Mutating a nanobody against a helix-turn-helix protein

The target is a helix-turn-helix protein from Enterobacterales, or possibly one domain of it.

Target sequence: MTTLSERLKEERNRLGLNQTDFGSLAGVGKTTQINYESGSRTPSADYLAAIFKHGVDIQYIVTGIAAKKVCEREPIDAVLFLKVIDALEKLASDSKKRWPTQYLATTALRVYNFLIKEETVDSEKIERLLQLVVNN

Starting nanobody, numbered sequentially along the chain: QVQLVESGGGLVQAGDSLRLSCAASGRTSGAAFLGWFRQAPGKERERVASIPKIGGETDYADSVKGRFTISRDNAKRTLYLQMNTLKPEDTAVYYCAAGFQYRGTYWGQGTQVTVSS

A model of the two together, with the target as the first chain:
């Protein structure tokens, strides 16, 4: 579980801005930005509103829960998605089955959507979830 | 990839006006913001003016409100900064920027503006 200050730093890094340039989006200096990111000072509502206008996910910063985008899609975790696909194809091959593309795609999306919410994911968890989904 | 090229800088007297231009090669329609920053000698770089994607309203540093105007021409893919009533304190290298949430921020090389008293 990350802190507000850690999530603020994460959001700044996603924009590719240093503390000076990022802070200036909200009219604060480098020292104030450093203090926000260390947790020694809590950002004001005015500061959050200013960075929000410039593409920062302030819901994520404040709550730890990323905002659902209406106009912009979040990137898919391609590494995780490919792991799910590979595991499904292996299961089909091991069972000597040929699944229709629609079944494979929808099953992979269901499994991916569950796994993306988990704090940790390993191959064992993926295999266990696939067995449950496919056998039901 | 986005490339940004500033132009229009120069040496002027206090009270004069200048118009800076920033030509973009590549797409900026998905940018989270477009803006002008400046770095005065011995100082940290600061935002001067921006057009954020959300809200759509132009945003200015207090030191330039009422004197500077940011605008864009989407057909020409150009960002402008109209600088009126220039003061010696406005002397700086001016940078154009296009910020993208997941691609980072692209910067121009900068254009020098020098305001003599």
């Amino acid at each position: 579980m990350t802190t507000l200050s850690e999530r603020l730093k994460e959001e700044r890094n996603r924009l590719g801005l240093n503390q000076t340039d990022f802070g200036s989006l909200a009219g604060v200096g480098k020292t104030t930005q450093i203090n926000y990111e260390s947790g020694s000072r809590t950002p004001s509502a005015d500061y959050l509103a200013a960075i929000f206008k410039h593409g920062v996910d302030i819901q994520y910063i404040v709550t730890g829960i990323a905002a659902k985008k209406v106009c912009e899609r979040e990137p898919i975790d391609a590494v995780l998605f490919l792991k799910v696909i590979d595991a499904l194809e292996k299961l089909a091959s091991d069972s000597k089955k040929r699944w229709p593309t629609q079944y494979l795609a929808t099953t992979a999306l269901r499994v991916y959507n569950f796994l993306i919410k988990e704090e940790t994911v390993d191959s064992e968890k993926i295999e266990r979830l696939l067995q449950l989904v496919v056998n039901n | 990839q986005v490339q940004l090229v500033e132009s229009g800088g120069g040496l002027v007297q206090a009270g004069d006006s200048l118009r800076l231009s920033c030509a973009a090669s590549g797409r900026t329609s998905g940018a989270a913001f477009l803006g002008w920053f400046r770095q005065a000698p011995g100082k940290e770089r600061e935002r001067v003016a921006s057009i954020p994607k959300i809200g759509g309203e132009t945003d200015y540093a207090d030191s330039v409100k009422g004197r500077f105007t940011i605008s864009r021409d989407n057909a020409k893919r150009t960002l402008y900064l109209q600088m009126n009533t220039l003061k010696p304190e406005d002397t700086a290298v001016y940078y154009c920027a296009a910020g993208f949430q997941y691609r980072g921020t692209y910067w121009g090389q900068g254009t020098q503006v020098t305001v003599s008293s």

All structures and effects on binding described here are computed, not measured.

Q: The nanobody's S50, in CDR2, forms a hydrogen bond with target H54. What does S50W do?

A: Predicted binding is much weaker, and the starting sequence remains the working design. The model finds no reliable placement for the mutant. Tryptophan may be too large for the space beside H54, and it lacks the hydroxyl that made the bond.

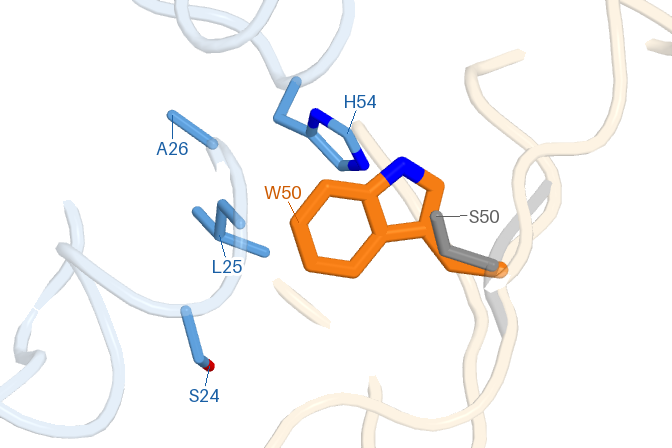
S50W laid onto the earlier pose, with the old side chain gray, the new one orange and target S24, L25, A26 and H54 blue. Here and below, any dashes link polar atoms that lie close in one sampled model; the description keeps to bonds found in a majority of the models.

Q: F33, in CDR1, rests against target L17, L25 and H54. How does F33S fare?

A: This design is far less likely to bind, by the model, and is set aside. No trustworthy complex emerges. A small polar serine probably cannot cover the two leucines and the histidine as the phenyl ring does.

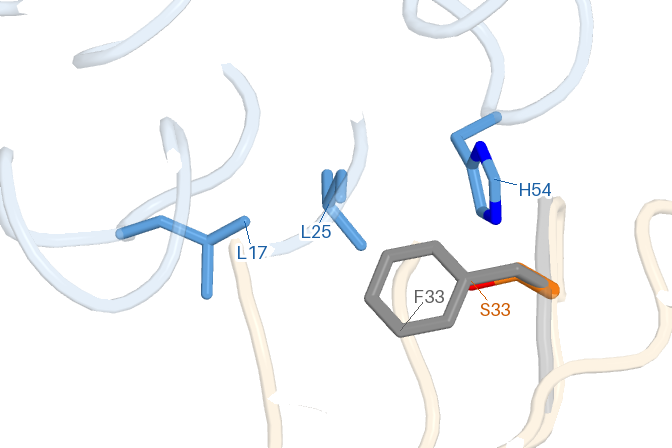
F33S laid onto the earlier pose, with target L17, L25 and H54.

Q: The nanobody's P52, in CDR2, lies against target K53. What follows from P52A?

A: The mutation is predicted to be harmless, but it brings no clear gain and is not adopted. A52 only grazes K53, while nanobody Q1 gains a backbone hydrogen bond with target E119. The proline's contact appears dispensable.

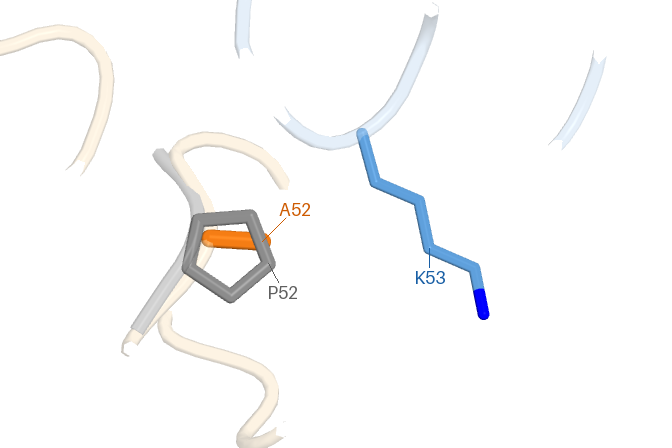
P52A beside target K53.

Q: What if S50Y puts a tyrosine in place of the serine that bonds to target H54?

A: It is predicted to diminish binding sharply, so serine stays. The mutant cannot be placed on the target with confidence. Tyrosine keeps a hydroxyl, but carries it at the end of a bulky ring, probably too far out to make the same bond.

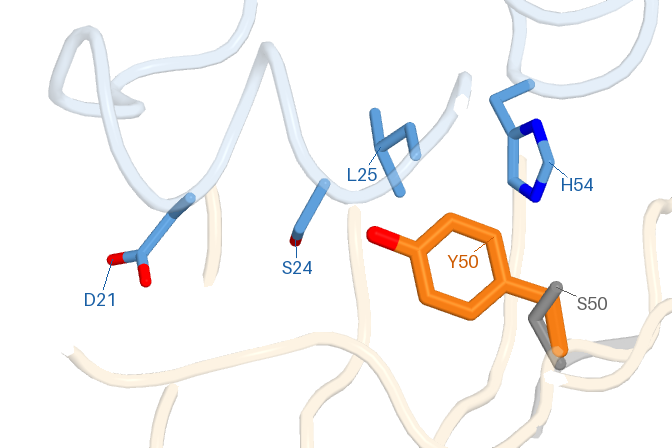
S50Y laid onto the earlier pose, with target D21, S24, L25 and H54.

Q: P52E replaces the proline touching target K53 with an acidic residue. What is the result?

A: The design is expected to be a weaker binder and is dropped. E52 touches K53 without forming a salt bridge. Nanobody F33 loses contact with target L25, and nanobody I54 with target F52, suggesting that the longer side chain disturbs nearby packing.

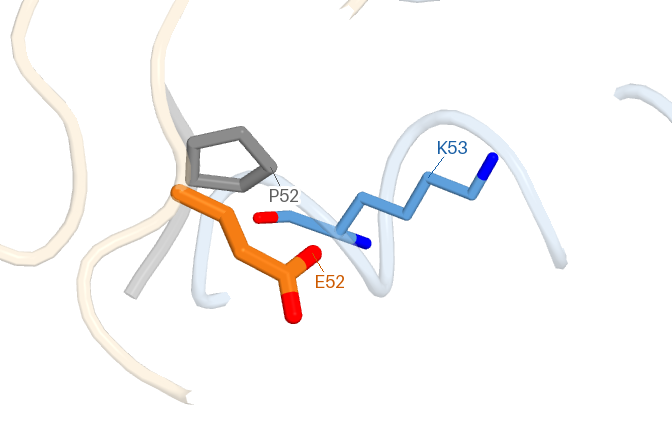
P52E beside target K53.

Q: Y102, in CDR3, leans on target R14. How does Y102R change things?

A: Predicted binding is stronger, and Y102R enters the working design. The new arginine sits close to R14, where two positive charges would ordinarily repel. The contacts do not explain the gain.

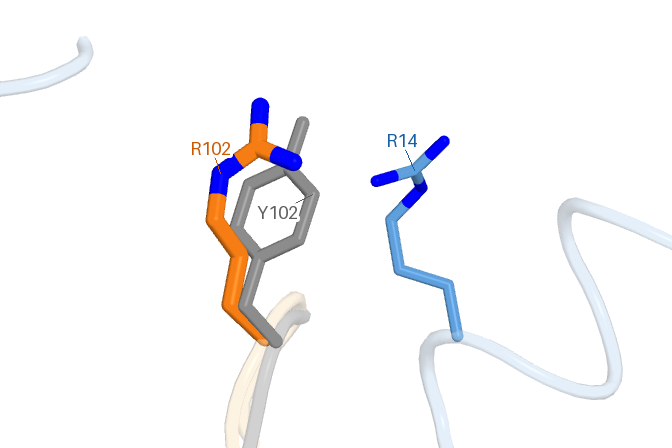
Y102R beside target R14.

Q: What happens when P52W puts a large aromatic residue where proline meets target K53?

A: The mutation is predicted to be very harmful and is not kept. W52 contacts target F52 and K53, but nanobody I54 loses its hold on F52, and R102 moves away from target R14. As with glutamate, a larger residue here may unsettle the fit of CDR2.

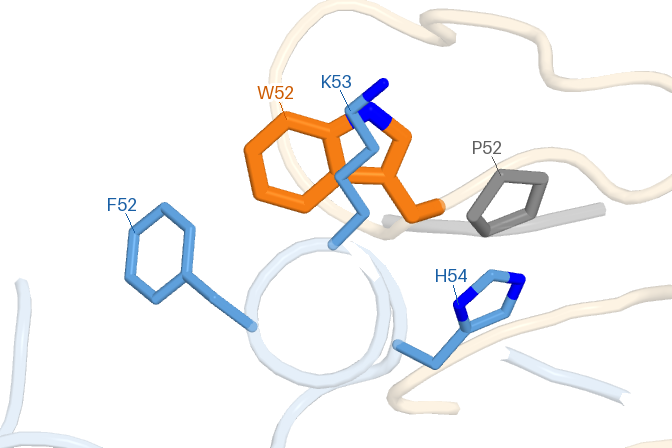
P52W with target F52, K53 and H54.

Q: G26, in CDR1, makes a backbone-to-backbone hydrogen bond with target E119. What comes of G26K?

A: Predicted binding is about the same, and the working design keeps glycine. K26 has no consistent contact with the target, which suggests that the backbone bond contributes little.

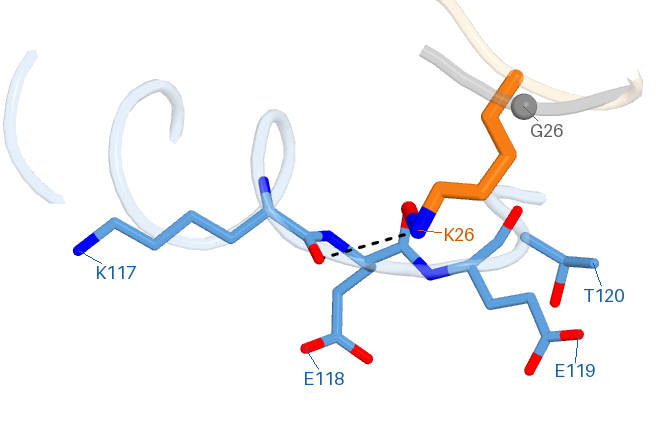
G26K with target K117, E118, E119 and T120.

Q: G99, in CDR3, only brushes target L15. What is the effect of G99T?

A: By the model, this design is more likely to bind, so G99T joins Y102R in the working design. T99 settles against L15, and nanobody Q101 trades its hydrogen bond to the backbone of target G55 for bonds to target R14. Meanwhile, nanobody R102 leaves the vicinity of R14, and I54 loses contact with target F52. Added packing and a better arrangement around R14 plausibly account for the gain.

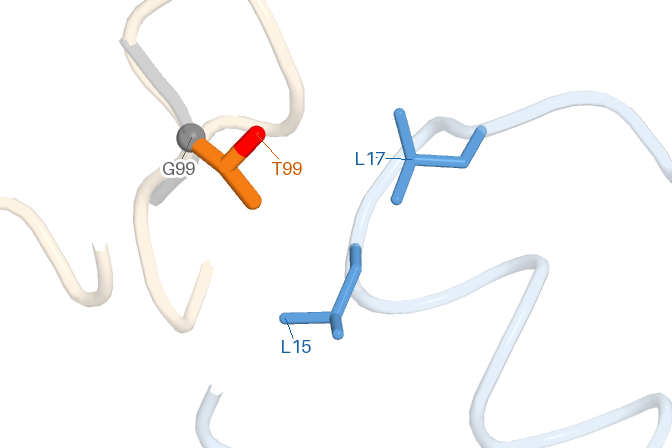
G99T with target L15 and L17.

Q: R27, in CDR1, donates a hydrogen bond to the backbone of target I116. What does reversing its charge with R27E do?

A: A much weaker binder is expected, and arginine stays. E27 lies against target V79 instead, while nanobody I54 regains contact with target F52. Glutamate cannot donate the old bond, and its charge may be unwelcome near acidic target residues such as D77 and E118.

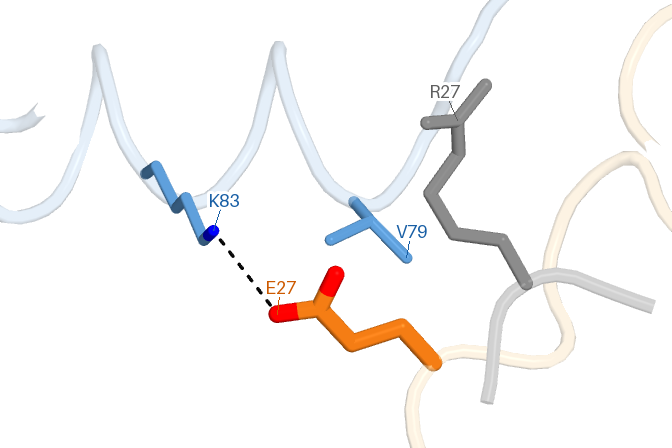
R27E with target V79 and K83.

Q: S50N offers target H54 an amide in place of the hydroxyl it bonds to. How does that design do?

A: It is far less likely to bind, by the model, and is discarded. There is no dependable pose to inspect. Asparagine is polar and only modestly larger than serine, so the site seems to demand a precise size and geometry.

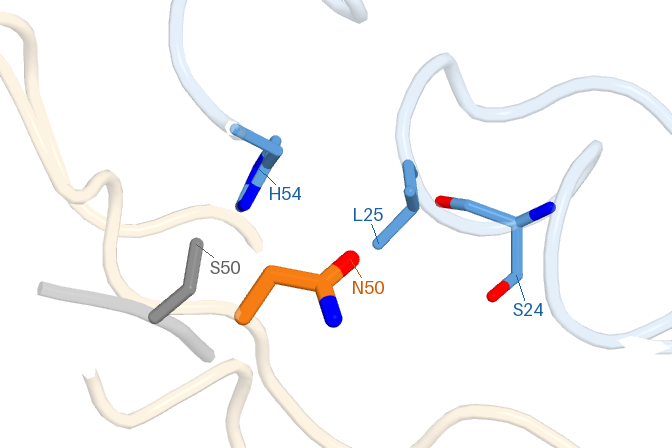
S50N with target S24, L25 and H54.

Q: And S50E, which swaps the same partner of target H54 for a carboxylate?

A: Predicted binding is much weaker, leaving the working design unchanged. E50 both hydrogen-bonds to H54 and presses against it, yet nanobody F33 loses target L17, and R47 loses its bond to the backbone of target S24. Keeping the histidine bond with a longer side chain apparently comes at the neighbors' expense.

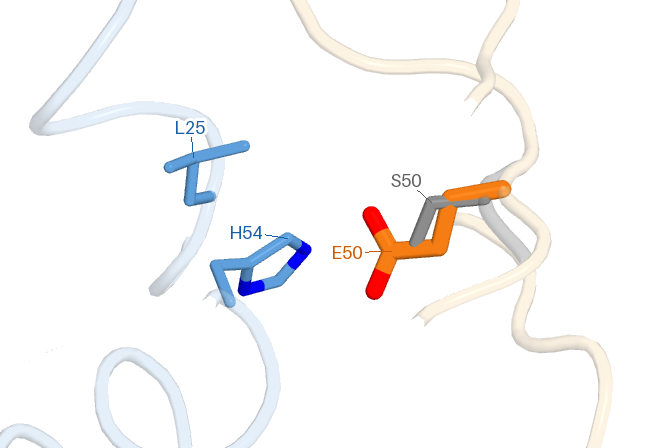
S50E with target L25 and H54.

Q: In CDR2, P52 touches target K53, while T58 has no lasting target contact. What do P52A and T58P do together?

A: The pair is predicted to boost binding, and both enter the working design. A52 makes only glancing contact with K53, and P58 has no steady partner on the target. Nanobody Q1 gains a backbone bond with target E118, and R47 gains contact with target H54 while losing its bond to the backbone of target S24. Proline may stiffen the region. P52A alone made little difference, but that was in an earlier design, so the credit cannot be firmly assigned.

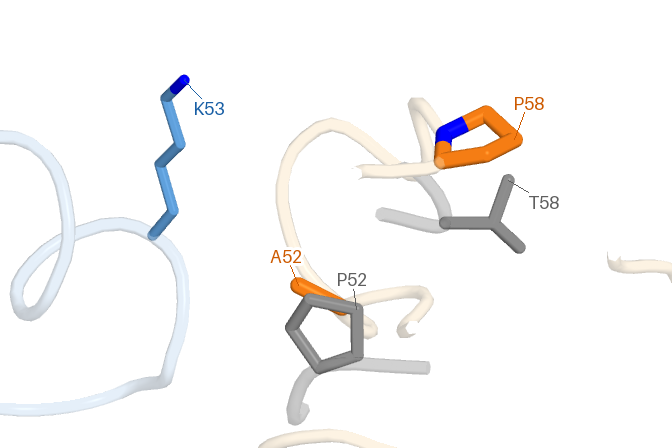
P52A and T58P, with target K53.

Q: G104, in CDR3, lightly touches target R14, L15 and G16. What does G104R bring?

A: It is predicted to be very harmful, and glycine is retained. R104 forms a salt bridge with target E119, but the nanobody shifts on the target. Its R27 and R47 gain hydrogen bonds to the target backbone, while its Q1, R27 and F33 lose contacts with target E118, D77 and L17, respectively. There may be no room for arginine in the original pose.

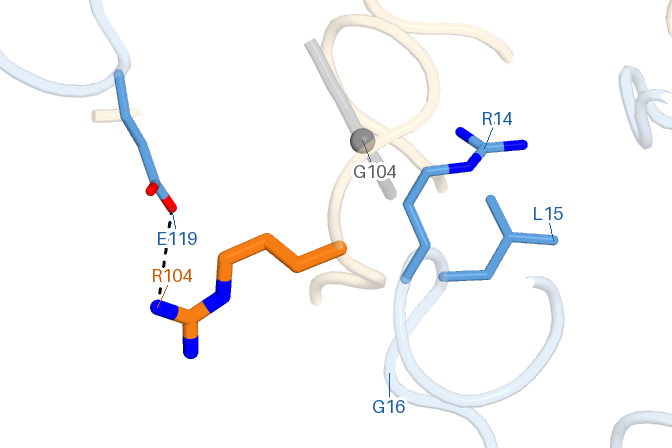
G104R with target R14, L15, G16 and E119.

Q: F33W enlarges the ring that sits on target L17, L25 and H54. How does it compare?

A: The design is expected to be a weaker binder, so phenylalanine stays. W33 keeps L25 and H54 and adds a hydrogen bond to the H54 backbone, but no longer covers L17. Nanobody R47 also loses target H54, and Q1 its backbone bond with target E118. Phenylalanine seems to match this patch better than either serine or tryptophan.

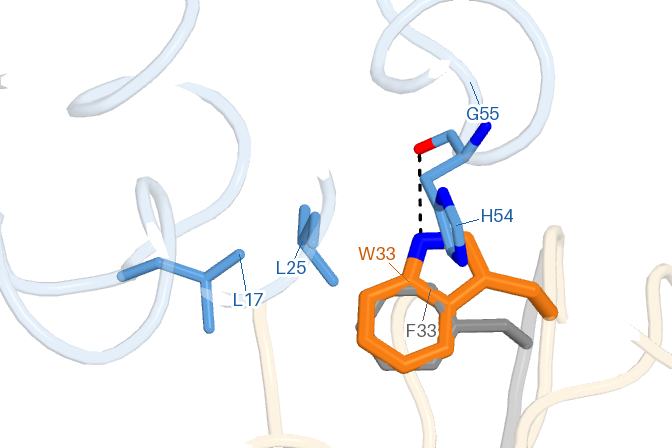
F33W with target L17, L25, H54 and G55.

Q: Q101, in CDR3, hydrogen-bonds to target R14 through its backbone and side chain. What about Q101R?

A: The mutation is predicted to diminish binding greatly and is left out. R101 keeps the backbone bond and reaches the backbone of target G55, but now holds a positive charge near R14. Nanobody E44 gains contacts with target T20 and K30, while R27 loses a salt bridge with target D77. The lost side-chain bond, charge repulsion and broken bridge may all contribute.

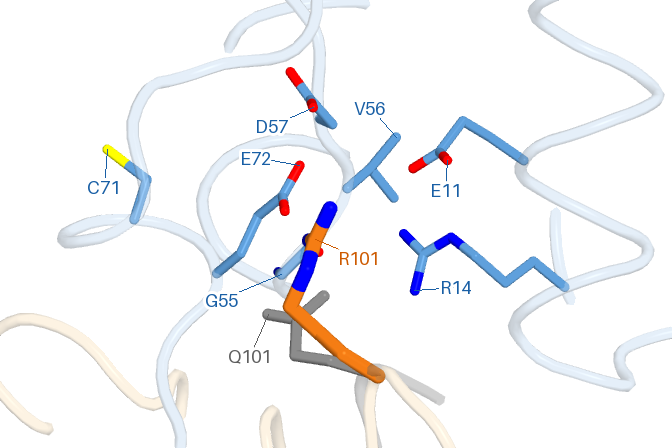
Q101R with target residues including R14, G55 and D57.

Q: T105, in CDR3, bonds to the backbone of target L15 through its own backbone and hydroxyl, and touches target L17. How does T105I turn out?

A: Predicted binding is far weaker, and threonine is kept. The model cannot settle on a convincing complex. Isoleucine is similarly branched but larger and has no hydroxyl, so a lost hydrogen bond or crowding is the likely cause.

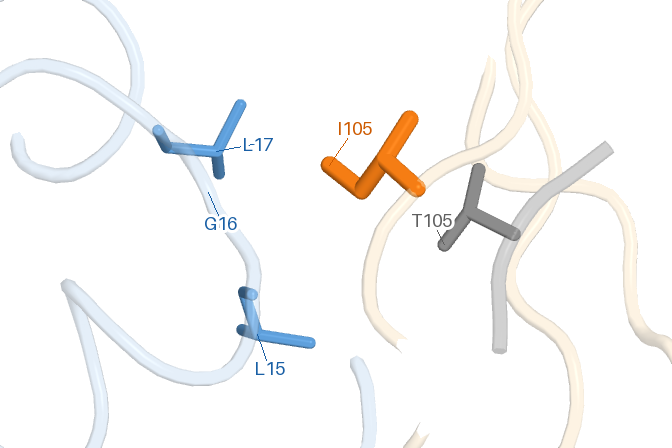
T105I with target L15, G16 and L17.

Q: Y106, in CDR3, skims target I116, K117 and E118. What does removing its hydroxyl with Y106F do?

A: The design is about as likely to bind as before, by the model, and is not carried forward. F106 has only faint contact with target I116, E118 and E119, so the hydroxyl appears to matter little.

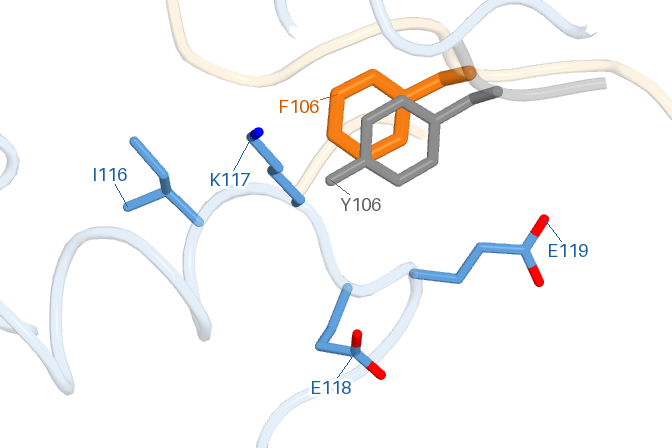
Y106F with target I116, K117, E118 and E119.

The best design overall carries P52A, T58P, G99T and Y102R. It is expected to be a much stronger binder than the starting nanobody, although confidence in its predicted interface is moderate.

Final sequence: QVQLVESGGGLVQAGDSLRLSCAASGRTSGAAFLGWFRQAPGKERERVASIAKIGGEPDYADSVKGRFTISRDNAKRTLYLQMNTLKPEDTAVYYCAATFQRRGTYWGQGTQVTVSS

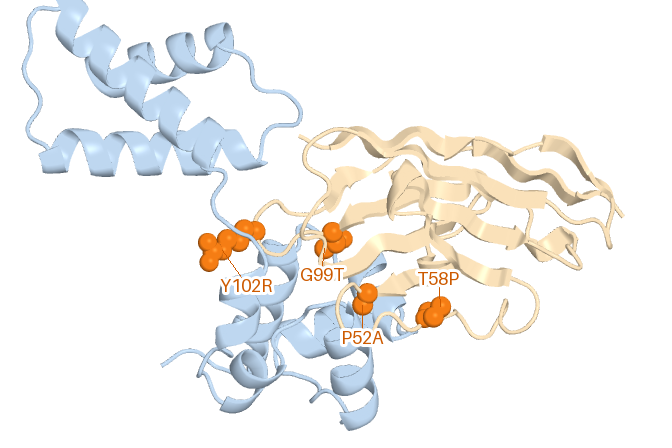
The final complex, with the target pale blue, the nanobody pale orange and the side chains that differ from the start as orange spheres.

Against this target, the predictions favor phenylalanine at nanobody position 33, covering target L17, L25 and H54, and a small serine at 50, bonded to H54. In CDR3 they favor threonines at 99 and 105 against target L15, glutamine at 101 bonded to target R14, and glycine at 104. Arginine is preferred at 27, near target D77, and for unclear reasons at 102. Nanobody position 52 does best when compact, with alanine favored alongside proline at 58. Framework residues F37, E44, R45, R47 and W107 also meet the target between T20 and L25, though their importance is untested.

The predictions disfavor larger side chains at nanobody positions 50, 52 and 104, an acid at 27, arginine at 101 and isoleucine at 105. They also suggest that a new hydrogen bond or salt bridge is a poor trade when it costs the packing of nanobody F33 against target L17.